Designing a minibinder against a Kitasatospora NIPSNAP family protein

Target, a NIPSNAP family protein from Kitasatospora: MITCVVEYVIDPAQIEAFERFGRRWMELVNRHGGTHHGYFLPAEGASDKALALFSFPSLAAYEQYRTLFGKDPDFIEADHIRDDSGCVLRYERTFMRPLLPDPSP

Starting binder: GPPPPDTEAGIRAGLVEIERLMKINDEASLERGREIRPAIRRAARANPKLKARFERVAARLSKLAAKYGSQ

Backbone model:
């Protein structure tokens, strides 16, 4: 299992559009073989930082998922949320090996 | 010096830069164009002539960049 950590710089004036962006991408990841762990939005401190985490069984599974970008209408629609609003100013992806708590007996 | 970014000259310079980045057409250049675009959109809202040009450039940028996504 591999986890993608996405660090966003957002436009705080476009926070509602960023929330729509996050909800749509969570749905797409969950529908297409991934597990989305959530979007984490500004509360206290910096007003322009957000975080998202999602996992796939492997990098190969993630690359298969990416083949839908620019082709599948749902992905094109989700990409338009950023393009129309400017809510995401930039981002950085880091792929990490998850270390999760043991399940309770 | 360089035109202020919220002037007509600044908007035109920003649009020229986005067009230049689209000609390069690699992931880094297209993402740089998407980073510049929000400031140009804000500046162009009150100018119908530049707004129409902005919308055409922005739509083409989105089309080229779609294969890399924006998640």

All structures and binding effects here are computed predictions, not measurements.

1. Does the binder substitution S62V improve on the starting design? Prediction: No, it is a step backward. Ser62, in the binder's third helix, hydrogen-bonds to target Asp83. Valine has no hydroxyl to offer that carboxylate, and the candidate cannot be placed reliably on the target. The missing bond is a plausible cause. The starting design remains the current lead.

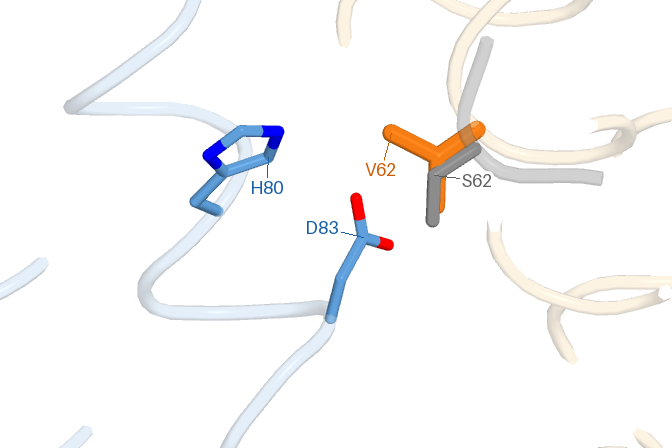
S62V beside target His80 and Asp83, with the old side chain gray, the new one orange and target residues blue, as in every close-up. Here and below, any dashes link polar atoms that lie close in one sampled model; the text follows the consensus of the predictions, so the two can differ.

2. Is G69I a gain-of-affinity substitution? Prediction: No, it reduces affinity. Gly69, in the binder's C-terminal tail, only grazes target Phe69, Asp79 and Tyr91. With isoleucine, no dependable binding mode emerges. Glycine takes little room and allows unusual backbone angles, and the tail may need either property.

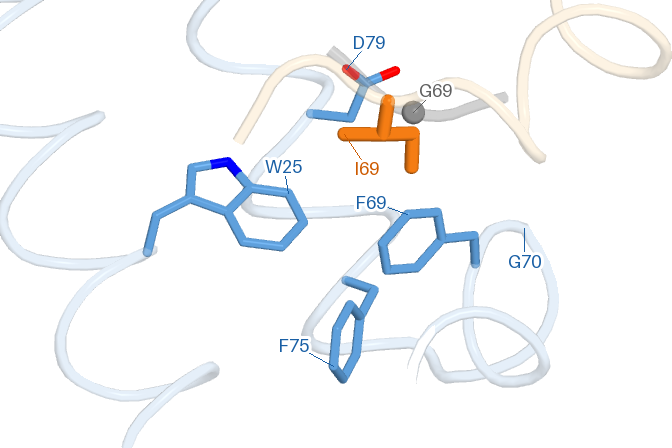
G69I among target Trp25, Phe69, Gly70, Phe75 and Asp79.

3. If E31V goes into the binder, is the complex more or less stable? Prediction: Less stable. Glu31, in the binder's second helix, forms a salt bridge with target Arg82 and rests against target Tyr91. Valine cannot pair with a charge, and the candidate's placement is uncertain. In this particular design, the salt bridge may help position the helix.

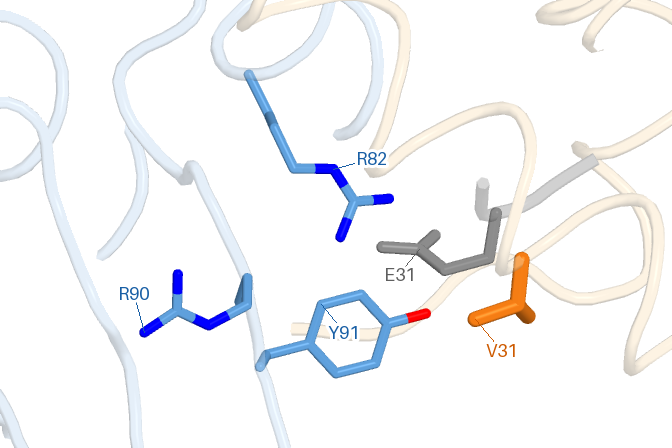
E31V with target Arg82, Arg90 and Tyr91.

4. What is the net effect on binding when the current lead takes R41K? Prediction: No net effect. Arg41, in the binder's second helix, hydrogen-bonds to the backbone of target Asp83. Lysine merely brushes target Asp84, and binder Pro38 loses its packing against target Leu89. Keeping a positive charge near these aspartates may be enough. The substitution is not carried forward.

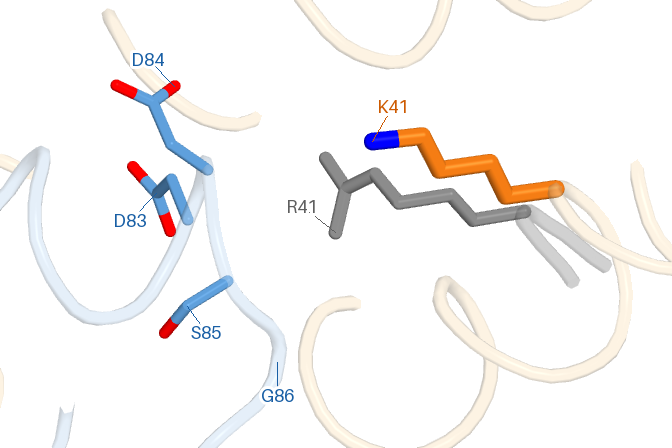
R41K alongside target Asp83, Asp84, Ser85 and Gly86.

5. In which direction does G69L shift affinity? Prediction: Downward; affinity likely drops. Binder Gly69 has only glancing contact with target Phe69, Asp79 and Tyr91, yet replacing it again leaves no trustworthy complex. Leucine branches farther from the backbone than isoleucine does, so the problem is probably bulk or lost flexibility more than one particular shape.

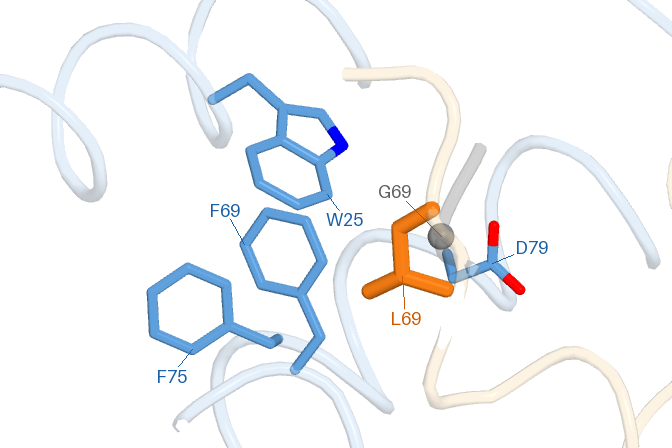
G69L among target Trp25, Phe69, Phe75 and Asp79.

6. Is the K67R candidate an improvement over the current lead? Prediction: No, it is on par. At this position in the binder's third helix, lysine and arginine both just skim target Arg66, Phe69 and Gly70, which suggests that the side chain contributes little. The backbone of binder Gly69 gains a hydrogen bond to target Tyr91, without evident benefit. The lead keeps lysine.

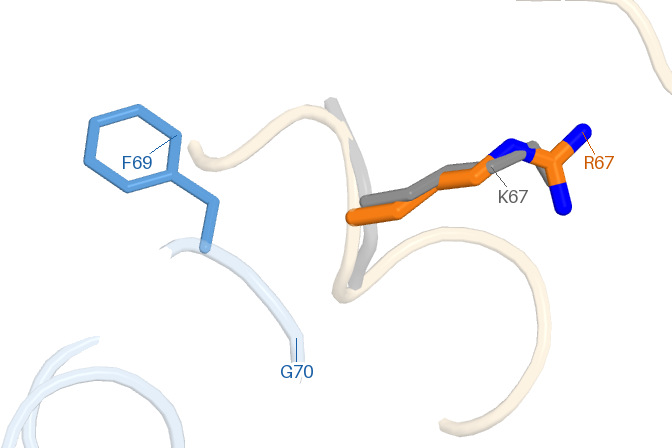
K67R near target Phe69 and Gly70.

7. Is P38I a gain-of-affinity substitution? Prediction: No, affinity is essentially unchanged. Pro38 sits in the binder's second helix, against target Gly86 and Leu89. Isoleucine covers the same residues, so one nonpolar contact appears to stand in for another with no net advantage. The lead stays as it is.

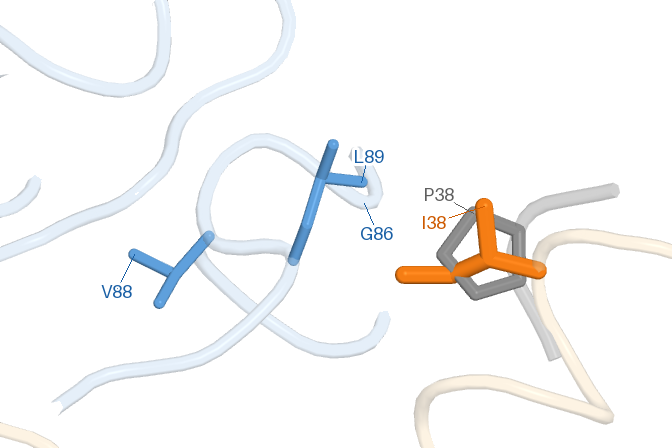
P38I facing target Gly86, Val88 and Leu89.

8. If P38V+G69M+Q71Y goes into the binder, is the complex more or less stable? Prediction: Far less stable. In the lead, Pro38 meets target Gly86 and Leu89, Gly69 makes only faint contact, and Gln71 lies against target Trp25 and Phe54 while hydrogen-bonding to target Tyr65. The candidate has no reliable placement, so its contacts are unknown. The earlier glycine replacements make G69M a suspect, but the three effects cannot be separated here.

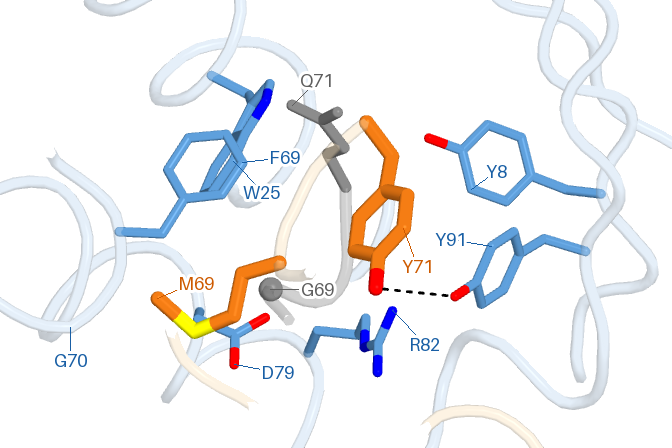
Q71Y and G69M with target Tyr8, Trp25, Phe69, Asp79, Arg82 and Tyr91.

9. What is the net effect of S70M on binding? Prediction: Neither gain nor loss. Ser70, in the binder's tail, hydrogen-bonds to target Asp79 through both side chain and backbone, and leans on target Arg82. Methionine packs against target Tyr8, Phe21, Arg82, Val88 and Tyr91, with a backbone hydrogen bond to target Trp25. Binder Pro38 meanwhile slips off target Leu89. The new packing may simply offset what is lost, and serine stays.

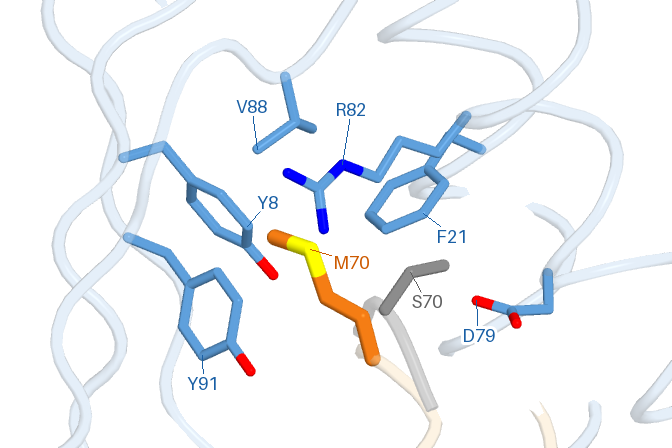
S70M among target Tyr8, Phe21, Asp79, Arg82, Val88 and Tyr91.

10. Which way does P38V alone shift affinity? Prediction: Upward; affinity likely rises by a large margin. Valine touches target Gly86 and Leu89, as proline does, and binder Arg41 adds a hydrogen bond to the backbone of target Asp84. Removing proline may relax the helix, but isoleucine removes it too and brings no predicted gain. The smaller valine perhaps fits this patch more closely, though the contacts do not fully explain the size of the effect. This candidate becomes the current lead.

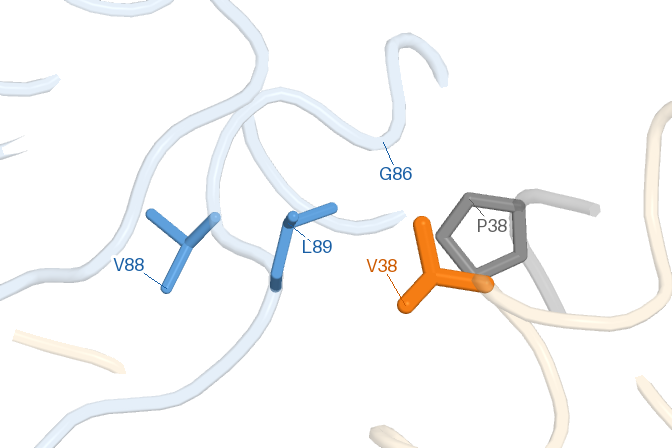
P38V facing target Gly86, Val88 and Leu89.

11. Is the R34H candidate an improvement over the current lead? Prediction: Yes, an improvement. Arg34, in the binder's second helix, forms salt bridges with target Asp79 and Asp83 but presses against the like-charged target Arg82. Histidine, smaller and mostly neutral, packs against target Arg82 and Leu89 and hydrogen-bonds to the backbone of target Val88, plausibly easing the repulsion. Elsewhere, binder Glu27 trades a salt bridge with target Arg66 for a hydrogen bond to target Tyr91, and binder Glu35 pairs with target Arg90. Against that, binder Arg37 now lies near target Arg82, and binder Ala66 and Tyr68 lose backbone hydrogen bonds to target Gly70 and Arg66, respectively. R34H joins the lead.

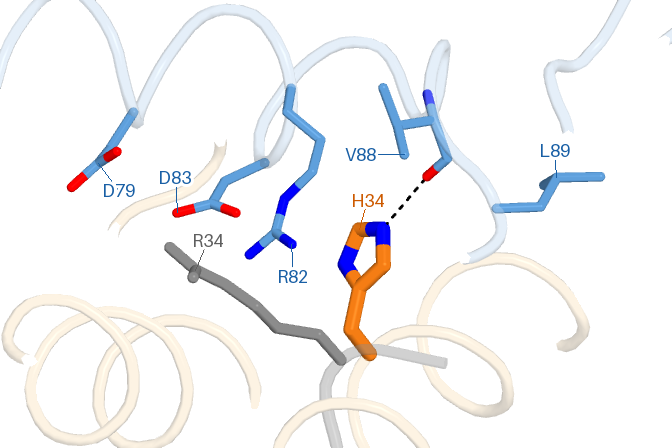
R34H with target Asp79, Arg82, Asp83, Val88 and Leu89.

12. Is R37L a gain-of-affinity substitution? Prediction: No, it reduces affinity. Arg37, in the binder's second helix, lies against target Asp83 and forms a salt bridge with it, despite the nearby target Arg82. Leucine finds no lasting partner, and binder His34 switches its hydrogen bond from the target's Val88 backbone to Arg82. The cost may come from that shift, or from giving up the salt bridge with nothing to compensate. The lead is unchanged.

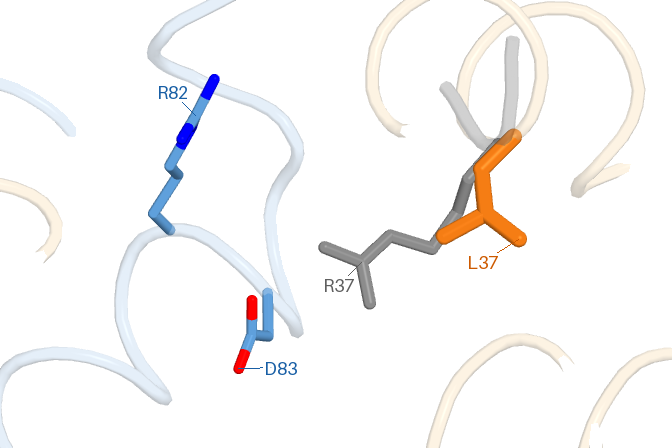
R37L near target Arg82 and Asp83.

13. If Q71M goes into the binder, is the complex more or less stable? Prediction: About equally stable. The binder's last residue, Gln71, nestles against target Trp25, Phe54 and Tyr65 and hydrogen-bonds to that tyrosine. Methionine gives up this bond but extends the packing to target Tyr62 and Phe69, keeping a backbone hydrogen bond to target Arg93. This aromatic pocket seems to accept either slender side chain. Glutamine stays.

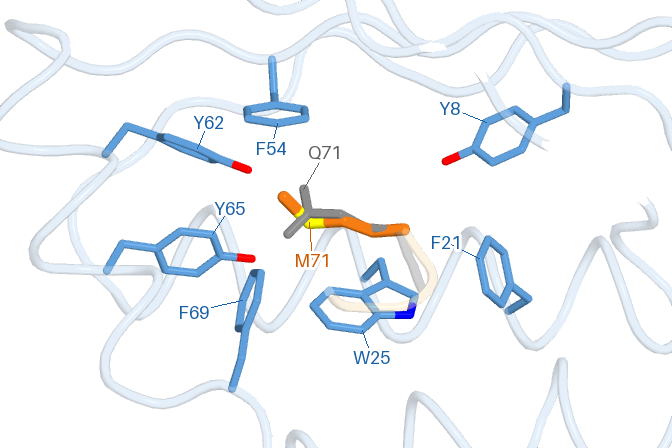
Q71M among target Trp25, Phe54, Tyr62, Tyr65 and Phe69.

14. What is the net effect on binding when the current lead takes E31V+R37A+Y68F? Prediction: A net gain. Binder Glu31 by now only packs against target Tyr91, while valine reaches both that residue and target Arg90. Binder Ala37 gives up arginine's salt bridge with target Asp83 but also avoids target Arg82. Phe68, in the binder's third helix, keeps tyrosine's backbone hydrogen bond to target Arg93, and binder Glu35 gains packing against target Leu89. Unlike in candidate 3, E31V breaks no salt bridge, which may be why it is tolerated. No single substitution can be credited, and all three enter the lead.

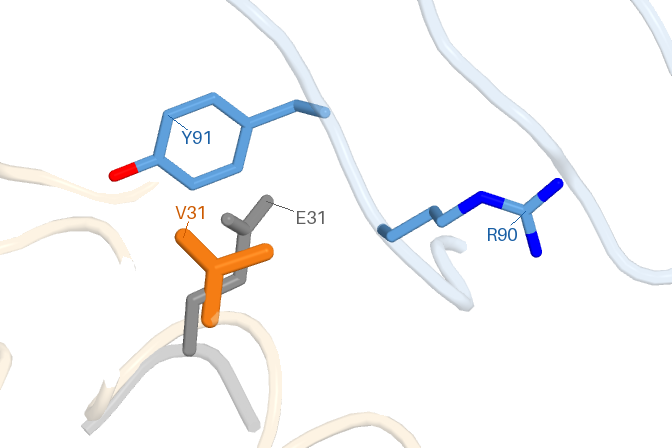
E31V beside target Arg90 and Tyr91.

15. In which direction does S70P shift affinity? Prediction: Downward; affinity likely drops sharply. Binder Ser70 now hydrogen-bonds to target Trp25 and Asp79 and sits against target Phe21, Asp79 and Arg82. Proline instead meets target Tyr8, Phe21 and Tyr91, with a backbone hydrogen bond to target Arg93. Binder Gln71 loses its bonds to target Tyr65 and Arg93, and its backbone bonds to target Tyr39. Since methionine earlier gives up the Asp79 bonds at no predicted cost, proline's rigid backbone is the likelier cause. The lead keeps serine.

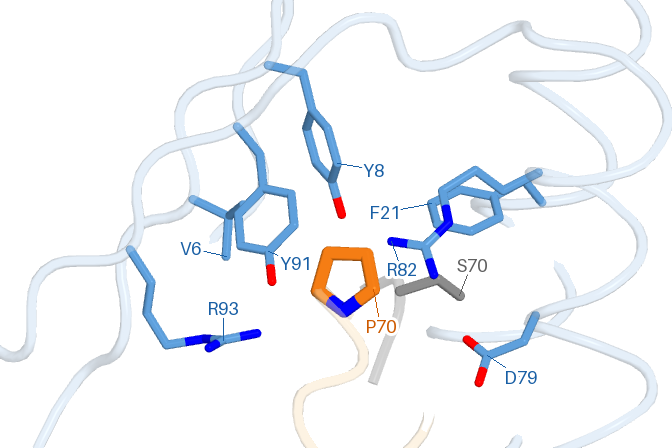
S70P among target Tyr8, Phe21, Asp79, Arg82, Tyr91 and Arg93.

16. Is the R41Q+F68D+S70V candidate an improvement over the current lead? Prediction: No, it is a large step backward. In the lead, Arg41 hydrogen-bonds to the backbone of target Asp83 and Asp84, the Phe68 backbone to target Arg93, and Ser70 to target Trp25 and Asp79. The candidate yields no credible bound arrangement. Removing a positive charge and a hydroxyl while adding a carboxylate may suit the target's aspartate-rich helix poorly, but the blame cannot be apportioned. None of the three is kept.

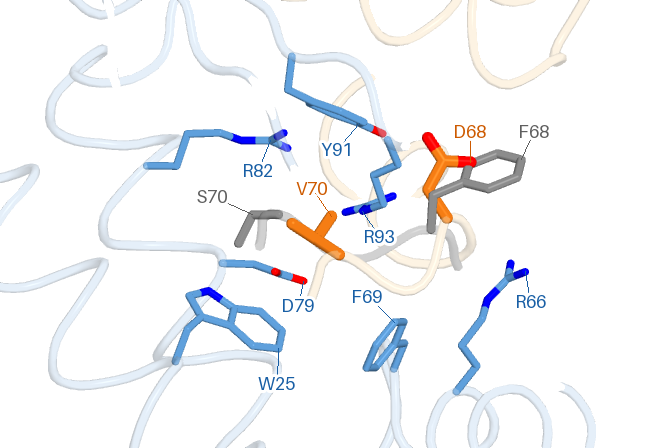
S70V and F68D, overlaid on the current lead's pose, with target Trp25, Arg66, Phe69, Asp79, Arg82, Tyr91 and Arg93.

The best design overall is candidate 14, which carries E31V+R34H+R37A+P38V+Y68F. It is predicted to bind far better than the starting design, and its interface is modelled with confidence.

Final binder: GPPPPDTEAGIRAGLVEIERLMKINDEASLVRGHEIAVAIRRAARANPKLKARFERVAARLSKLAAKFGSQ

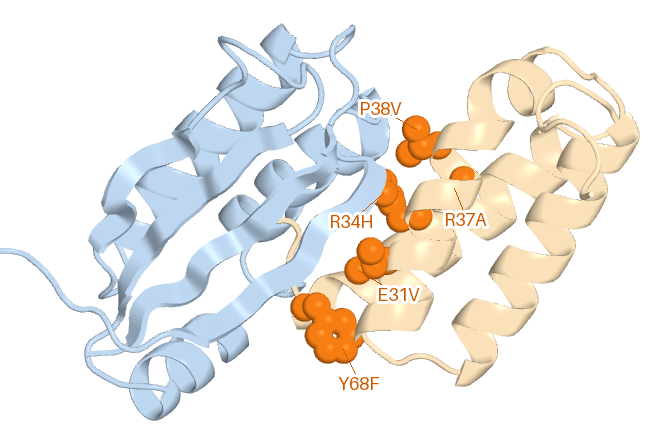
The whole final complex, with the target pale blue, the binder pale orange and the side chains that differ from the start as orange spheres.

The predictions favor a binder whose second helix presents compact side chains to the target stretch from Arg82 to Tyr91. The clearest preferences are valine at binder position 38, against target Gly86 and Leu89, and histidine over arginine at 34, beside target Arg82. Charged residues flank this patch: binder Glu27 and Glu35 pair with target Arg93 and Arg90, respectively, and binder Arg41 reaches the backbone of target Asp83 and Asp84. Binder Val31, Ala37 and Phe68 are supported only as a set, and E31V alone and R37L each weaken predicted binding in earlier leads.

The third helix and tail carry the rest of the interface. Here the predictions favor keeping serine at binder position 62 for target Asp83, and glycine at 69, whose backbone joins those of 68 and 71 in bonding to target Arg93. Serine at 70 and glutamine at 71 suit the aromatic pocket around target Trp25, with methionine about equal at either when tried. The changes to avoid are valine at 62, bulky side chains at 69 and proline at 70.